# Side-chain changes in a minibinder against a Streptomyces septum formation family protein

The target is a septum formation family protein from Streptomyces pratens, possibly a single domain of it. The site is largely helical, with exposed aromatic and aliphatic side chains bordered by acidic residues and loops.

Target sequence: AKDGAKKVARQRSVFSLDIGDCYNPNGKAEGEAFAVEIVPCDEAHEGQVVGEFAIDEGKQYPGDDGVAAIADDRCPVEAQKYALDAWALPQGVELYYYTPTKESWATGDRAVSCTYTAEKGTFKGSLDTAKSLEPEQSTYLKGSNAVYEALWANQPEKDTVEDDLAGYKAQAKAVAAALDAHVKGLDGIEGTEVGKLHATLTKAAGNWKKAANAADADAFY

Starting binder sequence: MKDIRVSATSKRRLRIQLAFVAAHYPELAPEVREILRRLDRGELTIDEMLEYMEWLREEVQELRARR

Predicted complex (target, then binder):
């Protein structure tokens, strides 16, 4: 009874979601929704909004699958800007997104909300790790996230390396460049563990440079 | 109303995770490189992809616990 009244009082339109909002869905499964329960992030919650962007490519609704494809392309990068260390995410969370329907698009809706949401159970606390990290940890994660972004931004056009060796090599070149920058970002940081990481990343950059110059698919690996 | 969907790009996500791990975790690099080779040649089933994603998460968590 008290929980039900509290839940109703915390309802927020899915059109008003903001980055950082911790929430509980009002139902299960994928589908359509118009509201969620916003809760304080220090209380147990099922999900958190970790990214947001607007679809601004044309006037025509891209279709349900079209908006999903756009969200699949953009939300991983947007989420990583907020939750810098994807490997520290609570067990069982997955990337979910709220996208326009044909009906909401007709009213002007272009917004995509990217969320990490637990399929079962809840978690506590905000996933916004950038605010709580020491400068050295932040430098490392931003550098490694740039490698992640290079991978996402430079996807080969075809599904196999044999069909698109040039695309795979172009991605490898971008990854190698991101690794070089990552290594440079670590240059002022002292310590045995940082030295090991510096060496590891330098070797990896070399390996990706070799892949970028491979003569055929076998040499790429 | 808005649509709610879970991300569905399993092959793309697995490939990105494998490549990231190969660059950052040398302990796993040889195994990860071989999985990447098979993935990039279309040799993995959906079930194998899901199994490798779970394996990779477990291995990375174990290595991070040592650091």
């Amino acid at each position: 009874a008290k929980d039900g009244a509290k839940k109703v009082a915390r309802q927020r339109s899915v059109f008003s979601l903001d980055i950082g909002d911790c929430y509980n869905p009002n139902g299960k499964a994928e589908g359509e929704a118009f509201a969620v329960e916003i809760v304080p992030c220090d209380e147990a919650h099922e999900g958190q909004v970790v990214g947001e962007f607007a679809i601004d490519e044309g006037k025509q609704y891209p279709g349900d699958d079209g908006v999903a494809a756009i969200a699949d392309d953009r939300c991983p990068v947007e989420a990583q800007k907020y939750a810098l260390d994807a490997w520290a995410l609570p067990q069982g969370v997955e990337l979910y997104y709220y996208t326009p329907t044909k009906e909401s698009w007709a009213t002007g809706d272009r917004a995509v909300s990217c969320t990490y949401t637990a399929e079962k159970g809840t978690f506590k606390g905000s996933l916004d790790t950038a605010k709580s990290l020491e400068p050295e940890q932040s430098t490392y994660l931003k550098g490694s996230n740039a490698v992640y972004e290079a991978l996402w931004a430079n996807q080969p056009e075809k599904d196999t390396v044999e069909d698109d060796l040039a695309g795979y090599k172009a991605q490898a070149k971008a990854v190698a460049a991101a690794l070089d920058a990552h290594v440079k970002g670590l240059d002022g940081i002292e310590g045995t563990e940082v030295g090991k990481l510096h060496a590891t990343l330098t070797k990896a950059a070399g390996n990706w440079k070799k892949a970028a110059n491979a003569a055929d698919a076998d040499a790429f690996y | 109303m808005k649509d709610i969907r879970v991300s569905a790009t399993s092959k793309r996500r697995l490939r990105i995770q494998l490549a990231f791990v190969a660059a950052h975790y040398p302990e796993l690099a040889p195994e990860v490189r071989e999985i990447l080779r098979r993935l990039d040649r279309g040799e993995l089933t959906i079930d194998e992809m899901l199994e490798y994603m779970e394996w990779l998460r477990e291995e990375v968590q174990e290595l991070r616990a040592r650091r």

The 67-residue binder has three helices. Helix 1 initially supplies most contacts, including those with target Tyr148, Leu151 and Trp152, while helix 3 rests against target Trp87. All structures and binding outcomes here are predicted, not measured. Each design is built on the running best and compared with it.

## Arg41Asn

With Arg41Asn in binder helix 2, predicted binding is weaker. The arginine forms salt bridges with target Glu162 and Asp218, which a short, neutral asparagine cannot replace. Losing them may be the cause, although the variant has no reliable pose to inspect.

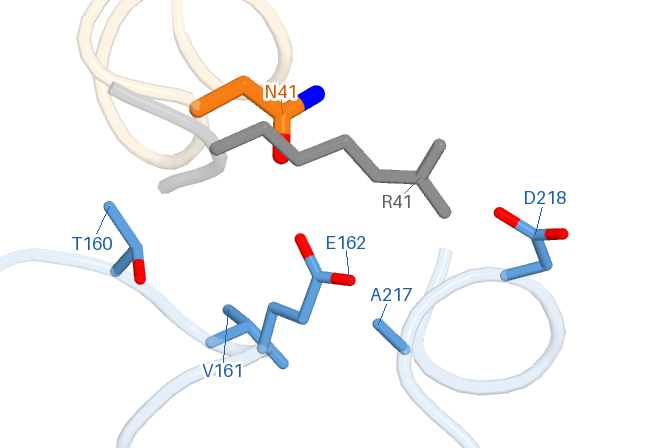
Arg41Asn near target Glu162 and Asp218, with the old side chain gray, the new one orange and target residues blue. Throughout, dashed lines are the polar contacts of just the one model drawn; the text follows the consensus of the predictions, so the two can differ.

## Arg15Gln, Ala23Leu and Pro26Leu

Combining Arg15Gln and Ala23Leu in helix 1 with Pro26Leu in helix 2 puts the design behind in the prediction. Originally, binder Arg15 packs against target Tyr168 and hydrogen-bonds to target Gln171, while binder Ala23 and Pro26 meet target Leu179 and Thr200, respectively. Lost charge or added bulk could be responsible, but the new placement is uncertain and no change is isolated.

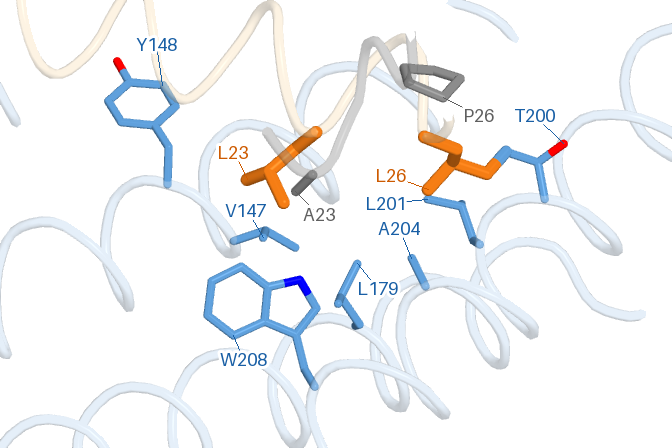
Ala23Leu and Pro26Leu near target Leu179, Thr200 and Leu201.

## Arg57Pro

Arg57Pro, in helix 3, leaves predicted binding about the same. The arginine only grazes target Trp87 and Gln91, so there appears to be little to lose in this pose. Proline rests against target Trp87, and binder Ala23 loses touch with target Leu179.

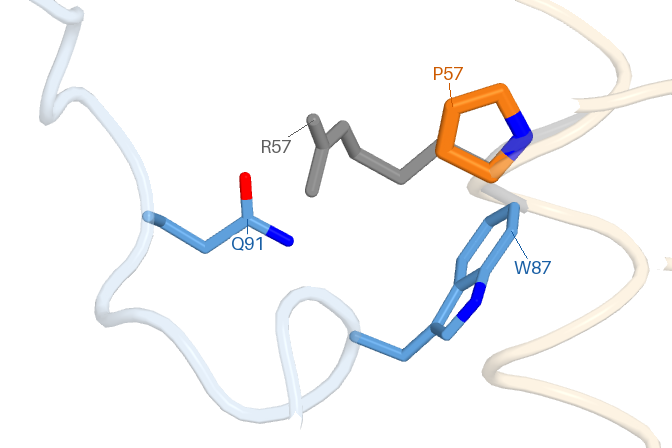
Arg57Pro beside target Trp87 and Gln91.

## Arg5Met

The prediction is essentially level for Arg5Met, early in helix 1. Methionine gives up the salt bridge to target Asp65 but keeps the packing against target Ala68 and Tyr97 and the backbone hydrogen bond to the latter. The charge seems dispensable here.

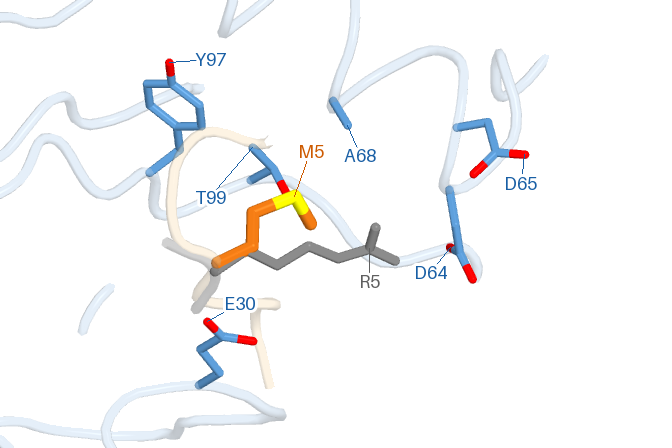
Arg5Met near target Asp65, Ala68 and Tyr97.

## Arg33Leu

Arg33Leu, in helix 2, weakens predicted binding and leaves the binder without a dependable placement. The arginine makes only marginal contact with target Asn207 and Tyr221, so the contacts do not explain the result.

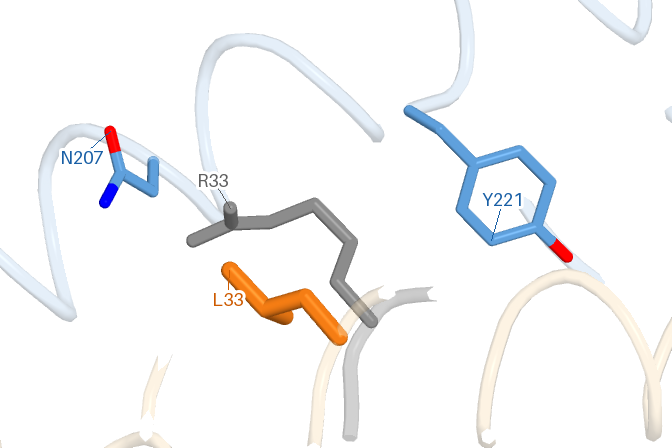
Arg33Leu near target Asn207 and Tyr221.

## Arg5Leu

Arg5Leu in helix 1 makes little difference to predicted binding. Leucine also forfeits the salt bridge to target Asp65. It packs against target Ala68 and Thr99 and preserves the backbone hydrogen bond to target Tyr97, which needs no particular side chain.

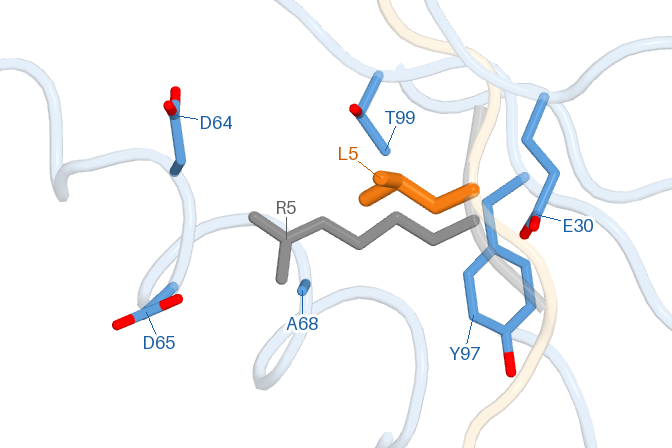
Arg5Leu near target Ala68, Tyr97 and Thr99.

## Arg5Phe

With Arg5Phe at the same position, the design again draws level in the prediction. The ring lies against target Asp64, Ala68 and Thr99, with the salt bridge gone and the backbone bond intact. This position apparently accepts varied hydrophobic shapes without rewarding them.

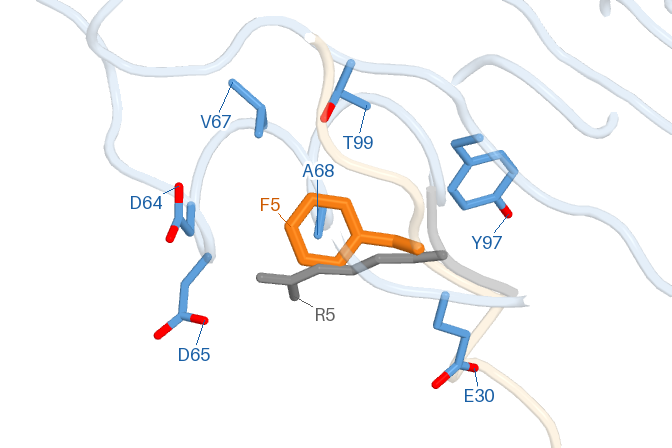
Arg5Phe among target Asp64, Ala68, Tyr97 and Thr99.

## Ala8Met

Ala8Met, in helix 1, has no appreciable effect on predicted binding. Alanine scarcely reaches target Asp72 and Tyr97, whereas methionine packs against target Trp152 and hydrogen-bonds through its backbone to target Asp72. The added contacts bring no evident benefit, and the starting design remains the running best.

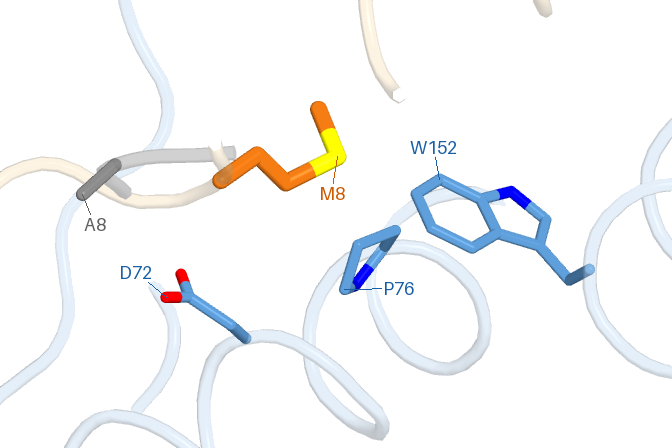
Ala8Met near target Asp72 and Trp152, with the old binder superimposed on the new pose.

## Ala19Gln

With Ala19Gln in helix 1, predicted binding is much stronger. Glutamine retains alanine's packing against target Leu151 and Trp208, and its amide reaches target Gln171 to form a hydrogen bond. Binder Arg15 gives up its own bond to that residue and instead bonds to target Tyr168, Tyr221 and the backbone of target Asp159.

A side chain with a nonpolar stem and polar tip plausibly suits this border between hydrophobic and polar surfaces, and the rearrangement around it may also contribute. This design becomes the running best.

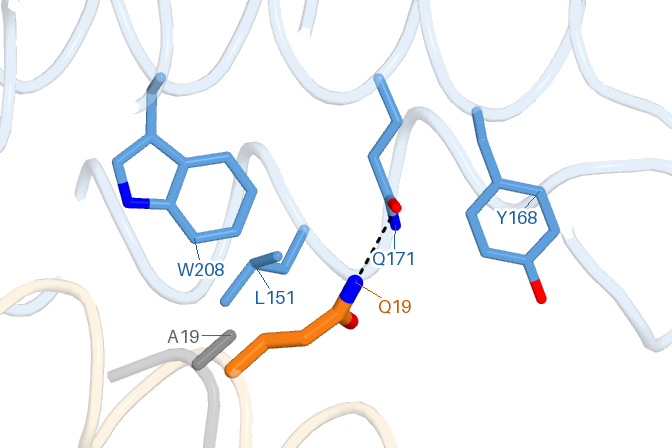
Ala19Gln among target Leu151, Gln171 and Trp208.

## Ile4Glu, Val6Glu and His24Tyr

The helix 1 changes Ile4Glu, Val6Glu and His24Tyr together come out ahead in the prediction. Histidine hydrogen-bonds to target Ser144 and packs against it and target Val147. The larger tyrosine keeps that packing, extends to target Tyr140, Leu179 and Leu201, and hydrogen-bonds to target His182.

The pose also shifts. Binder Ile4 and Val6 had touched target residues including Glu30, Ala33, Tyr96 and Tyr98, but neither glutamate holds a steady contact, and binder Met1 disengages too. Better filling of a mostly hydrophobic pocket by tyrosine is a plausible explanation, though its effect is not isolated. All three changes pass into the running best.

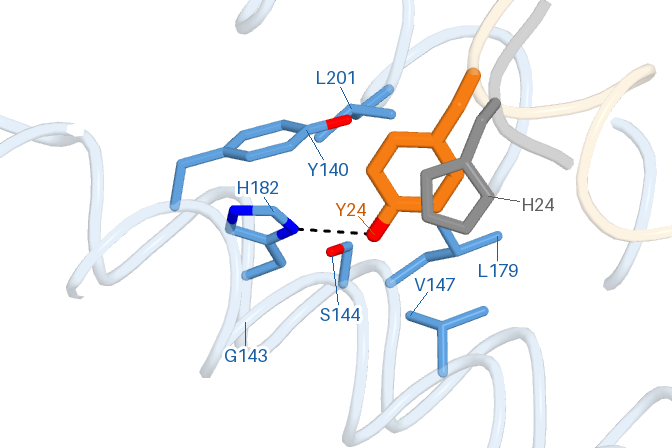
His24Tyr among target Tyr140, Ser144, Val147, Leu179, His182 and Leu201.

## Arg57Pro with Gln19 and Tyr24 present

On this background, Arg57Pro in helix 3 gives weaker predicted binding. The arginine now hydrogen-bonds to the backbone of target Pro90 as well as packing against target Trp87. Proline keeps only the packing, and binder Arg64 loses contact with the same tryptophan. Unlike in the starting pose, there is a hydrogen bond to lose, which may explain the different outcome.

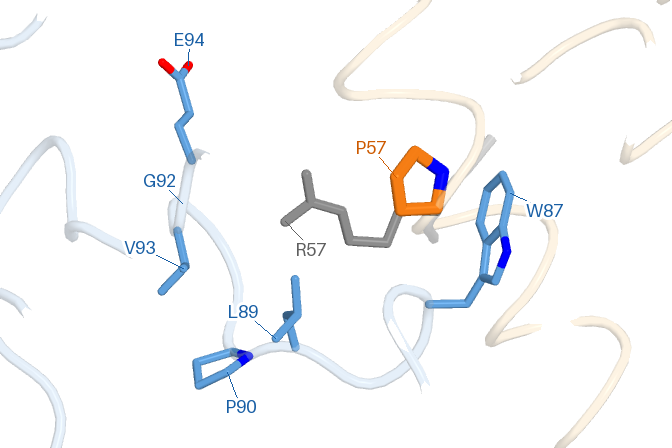
Arg57Pro near target Trp87, Leu89 and Pro90.

## Arg13Lys, Pro26Asp and Leu56Gln

Arg13Lys, Pro26Asp and Leu56Gln, in helices 1, 2 and 3 respectively, leave the design far behind in the prediction. Lysine trades arginine's salt bridge to target Asp72 and packing against target Trp152 for a salt bridge to target Glu94. Aspartate replaces proline's contact with target Thr200 by pairing with target Lys203. Glutamine lies against target Trp87, which leucine only brushes.

Exposed charge pairs may be poor compensation for lost packing, and removing proline and leucine could unsettle the binder's fold. The individual effects cannot be separated.

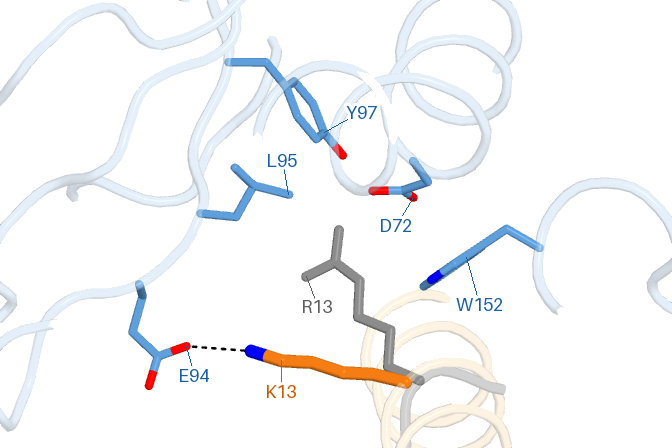
Arg13Lys near target Asp72, Glu94 and Trp152.

## Asp40Glu

Predicted binding barely moves with Asp40Glu in helix 2. Both carboxylates hydrogen-bond to target Tyr221, suggesting that this contact tolerates the extra length. Aspartate stays in the running best.

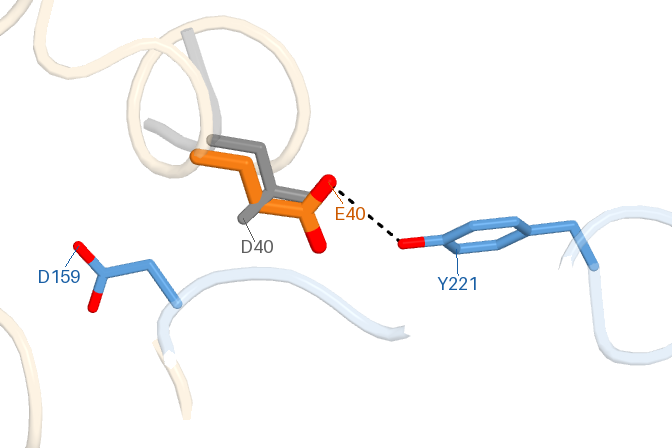
Asp40Glu near target Asp159 and Tyr221.

## Ile16Ala

Ile16Ala, in helix 1, strengthens predicted binding. Alanine loses isoleucine's contact with target Gln155 but still packs against target Tyr148, Leu151 and Trp152. Binder Arg12 gains packing and a hydrogen bond with target Trp152, plus a bond from its own backbone to target Gln155, while binder Arg15 releases target Tyr168.

The smaller side chain may let the helix settle more closely against the target, and alanine also favors helical structure more than branched isoleucine does. The change is carried into the running best.

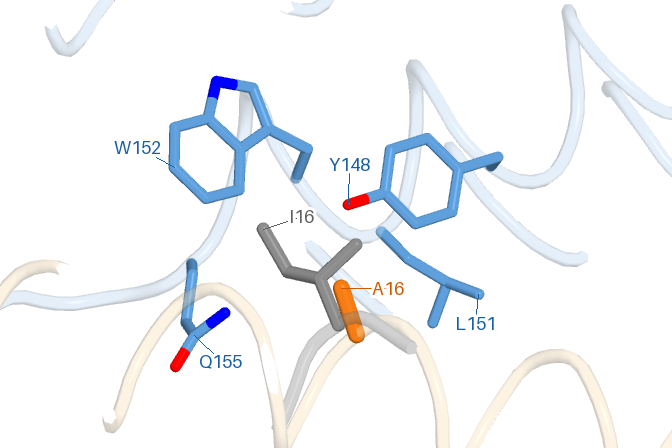
Ile16Ala against target Tyr148, Leu151, Trp152 and Gln155.

## Arg57Pro with Ala16 present

Here Arg57Pro in helix 3 falls behind in the prediction. The arginine's hydrogen bond, now to the backbone of target Leu89, gives way to proline packing against target Trp87. Binder Gln19 gains a bond to target Gln155, but binder Arg12 loses one. Proline can distort a helix, yet its harmlessness in the starting design points more toward the lost bond to the target loop.

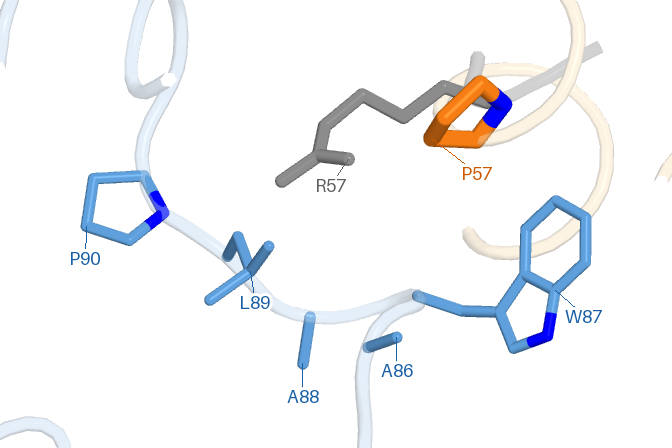
Arg57Pro beside target Trp87, Ala88 and Leu89.

## Thr9His, Gln17Asn and Glu54Arg

Thr9His and Gln17Asn in helix 1, with Glu54Arg in helix 3, yield roughly unchanged predicted binding. Histidine packs against target Asp72 and Trp152, which threonine hardly reaches, and asparagine preserves glutamine's contact with target Trp87. Arginine forms a salt bridge with target Glu119, while binder Ala16 loses contact with target Leu151. The effects may be small or may cancel, and none of these changes is kept.

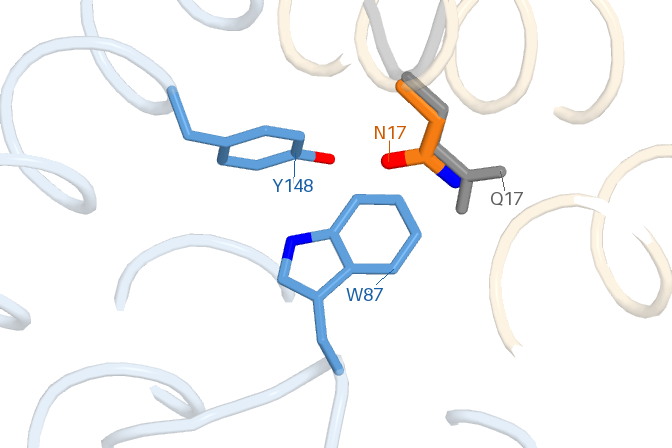
Gln17Asn near target Trp87 and Tyr148.

## Glu54Arg

Alone, Glu54Arg in helix 3 also comes out about even in the prediction. Glutamate only skims target Gln91, and arginine finds no lasting partner. The salt bridge to target Glu119 does not recur, suggesting that this position is peripheral. The running best stands.

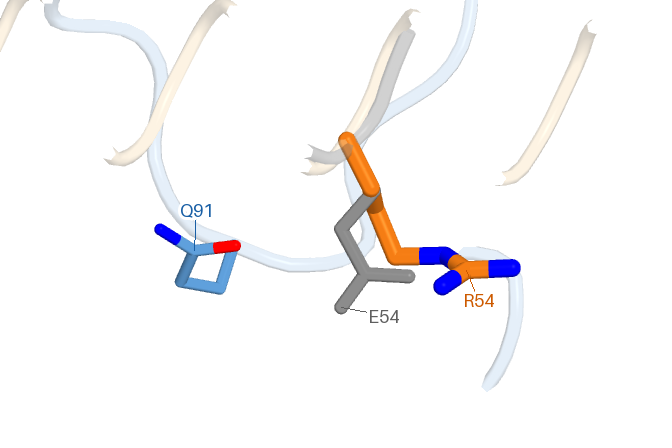
Glu54Arg near target Gln91.

## The resulting design and the target's preferences

The best design overall carries Ile4Glu, Val6Glu, Ile16Ala, Ala19Gln and His24Tyr. Its predicted binding is much stronger than that of the start, and its interface is modelled with confidence.

Final binder sequence: MKDERESATSKRRLRAQLQFVAAYYPELAPEVREILRRLDRGELTIDEMLEYMEWLREEVQELRARR

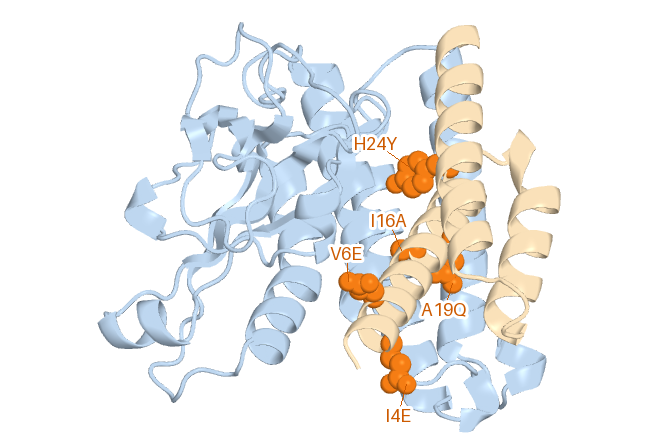
The final complex, with the target pale blue, the binder pale orange and side chains that differ from the start as orange spheres.

The predictions favor an interface centered on helix 1, with side chains sized to their surroundings. Binder position 16 does better with a small residue against target Tyr148, Leu151 and Trp152. Position 19 favors glutamine over alanine beside target Leu151 and Trp208, although its hydrogen bond to target Gln171 is absent from the final model. Position 24 accommodates a large aromatic residue that hydrogen-bonds to target His182, with the caveat that tyrosine was introduced only alongside other changes.

Target Trp87 gathers nonpolar contacts from binder Phe20, Val21, Leu56 and Val60, none of which was changed alone. Around this core, binder Lys11, Arg12 and Arg64 pair with target Asp159, Asp73 and Asp85, respectively, and binder Arg57 donates a hydrogen bond to the target's loop backbone.

The predictions argue against proline at binder position 57 once that bond is present, and against the combined changes that replace binder Pro26. They also favor retaining binder Arg33 and Arg41, whose replacements fare worse in the starting design, though neither is part of the final interface. Hydrophobic replacements at binder positions 5 and 8, a longer acid at 40 and charge reversal at 54 offer no predicted gain.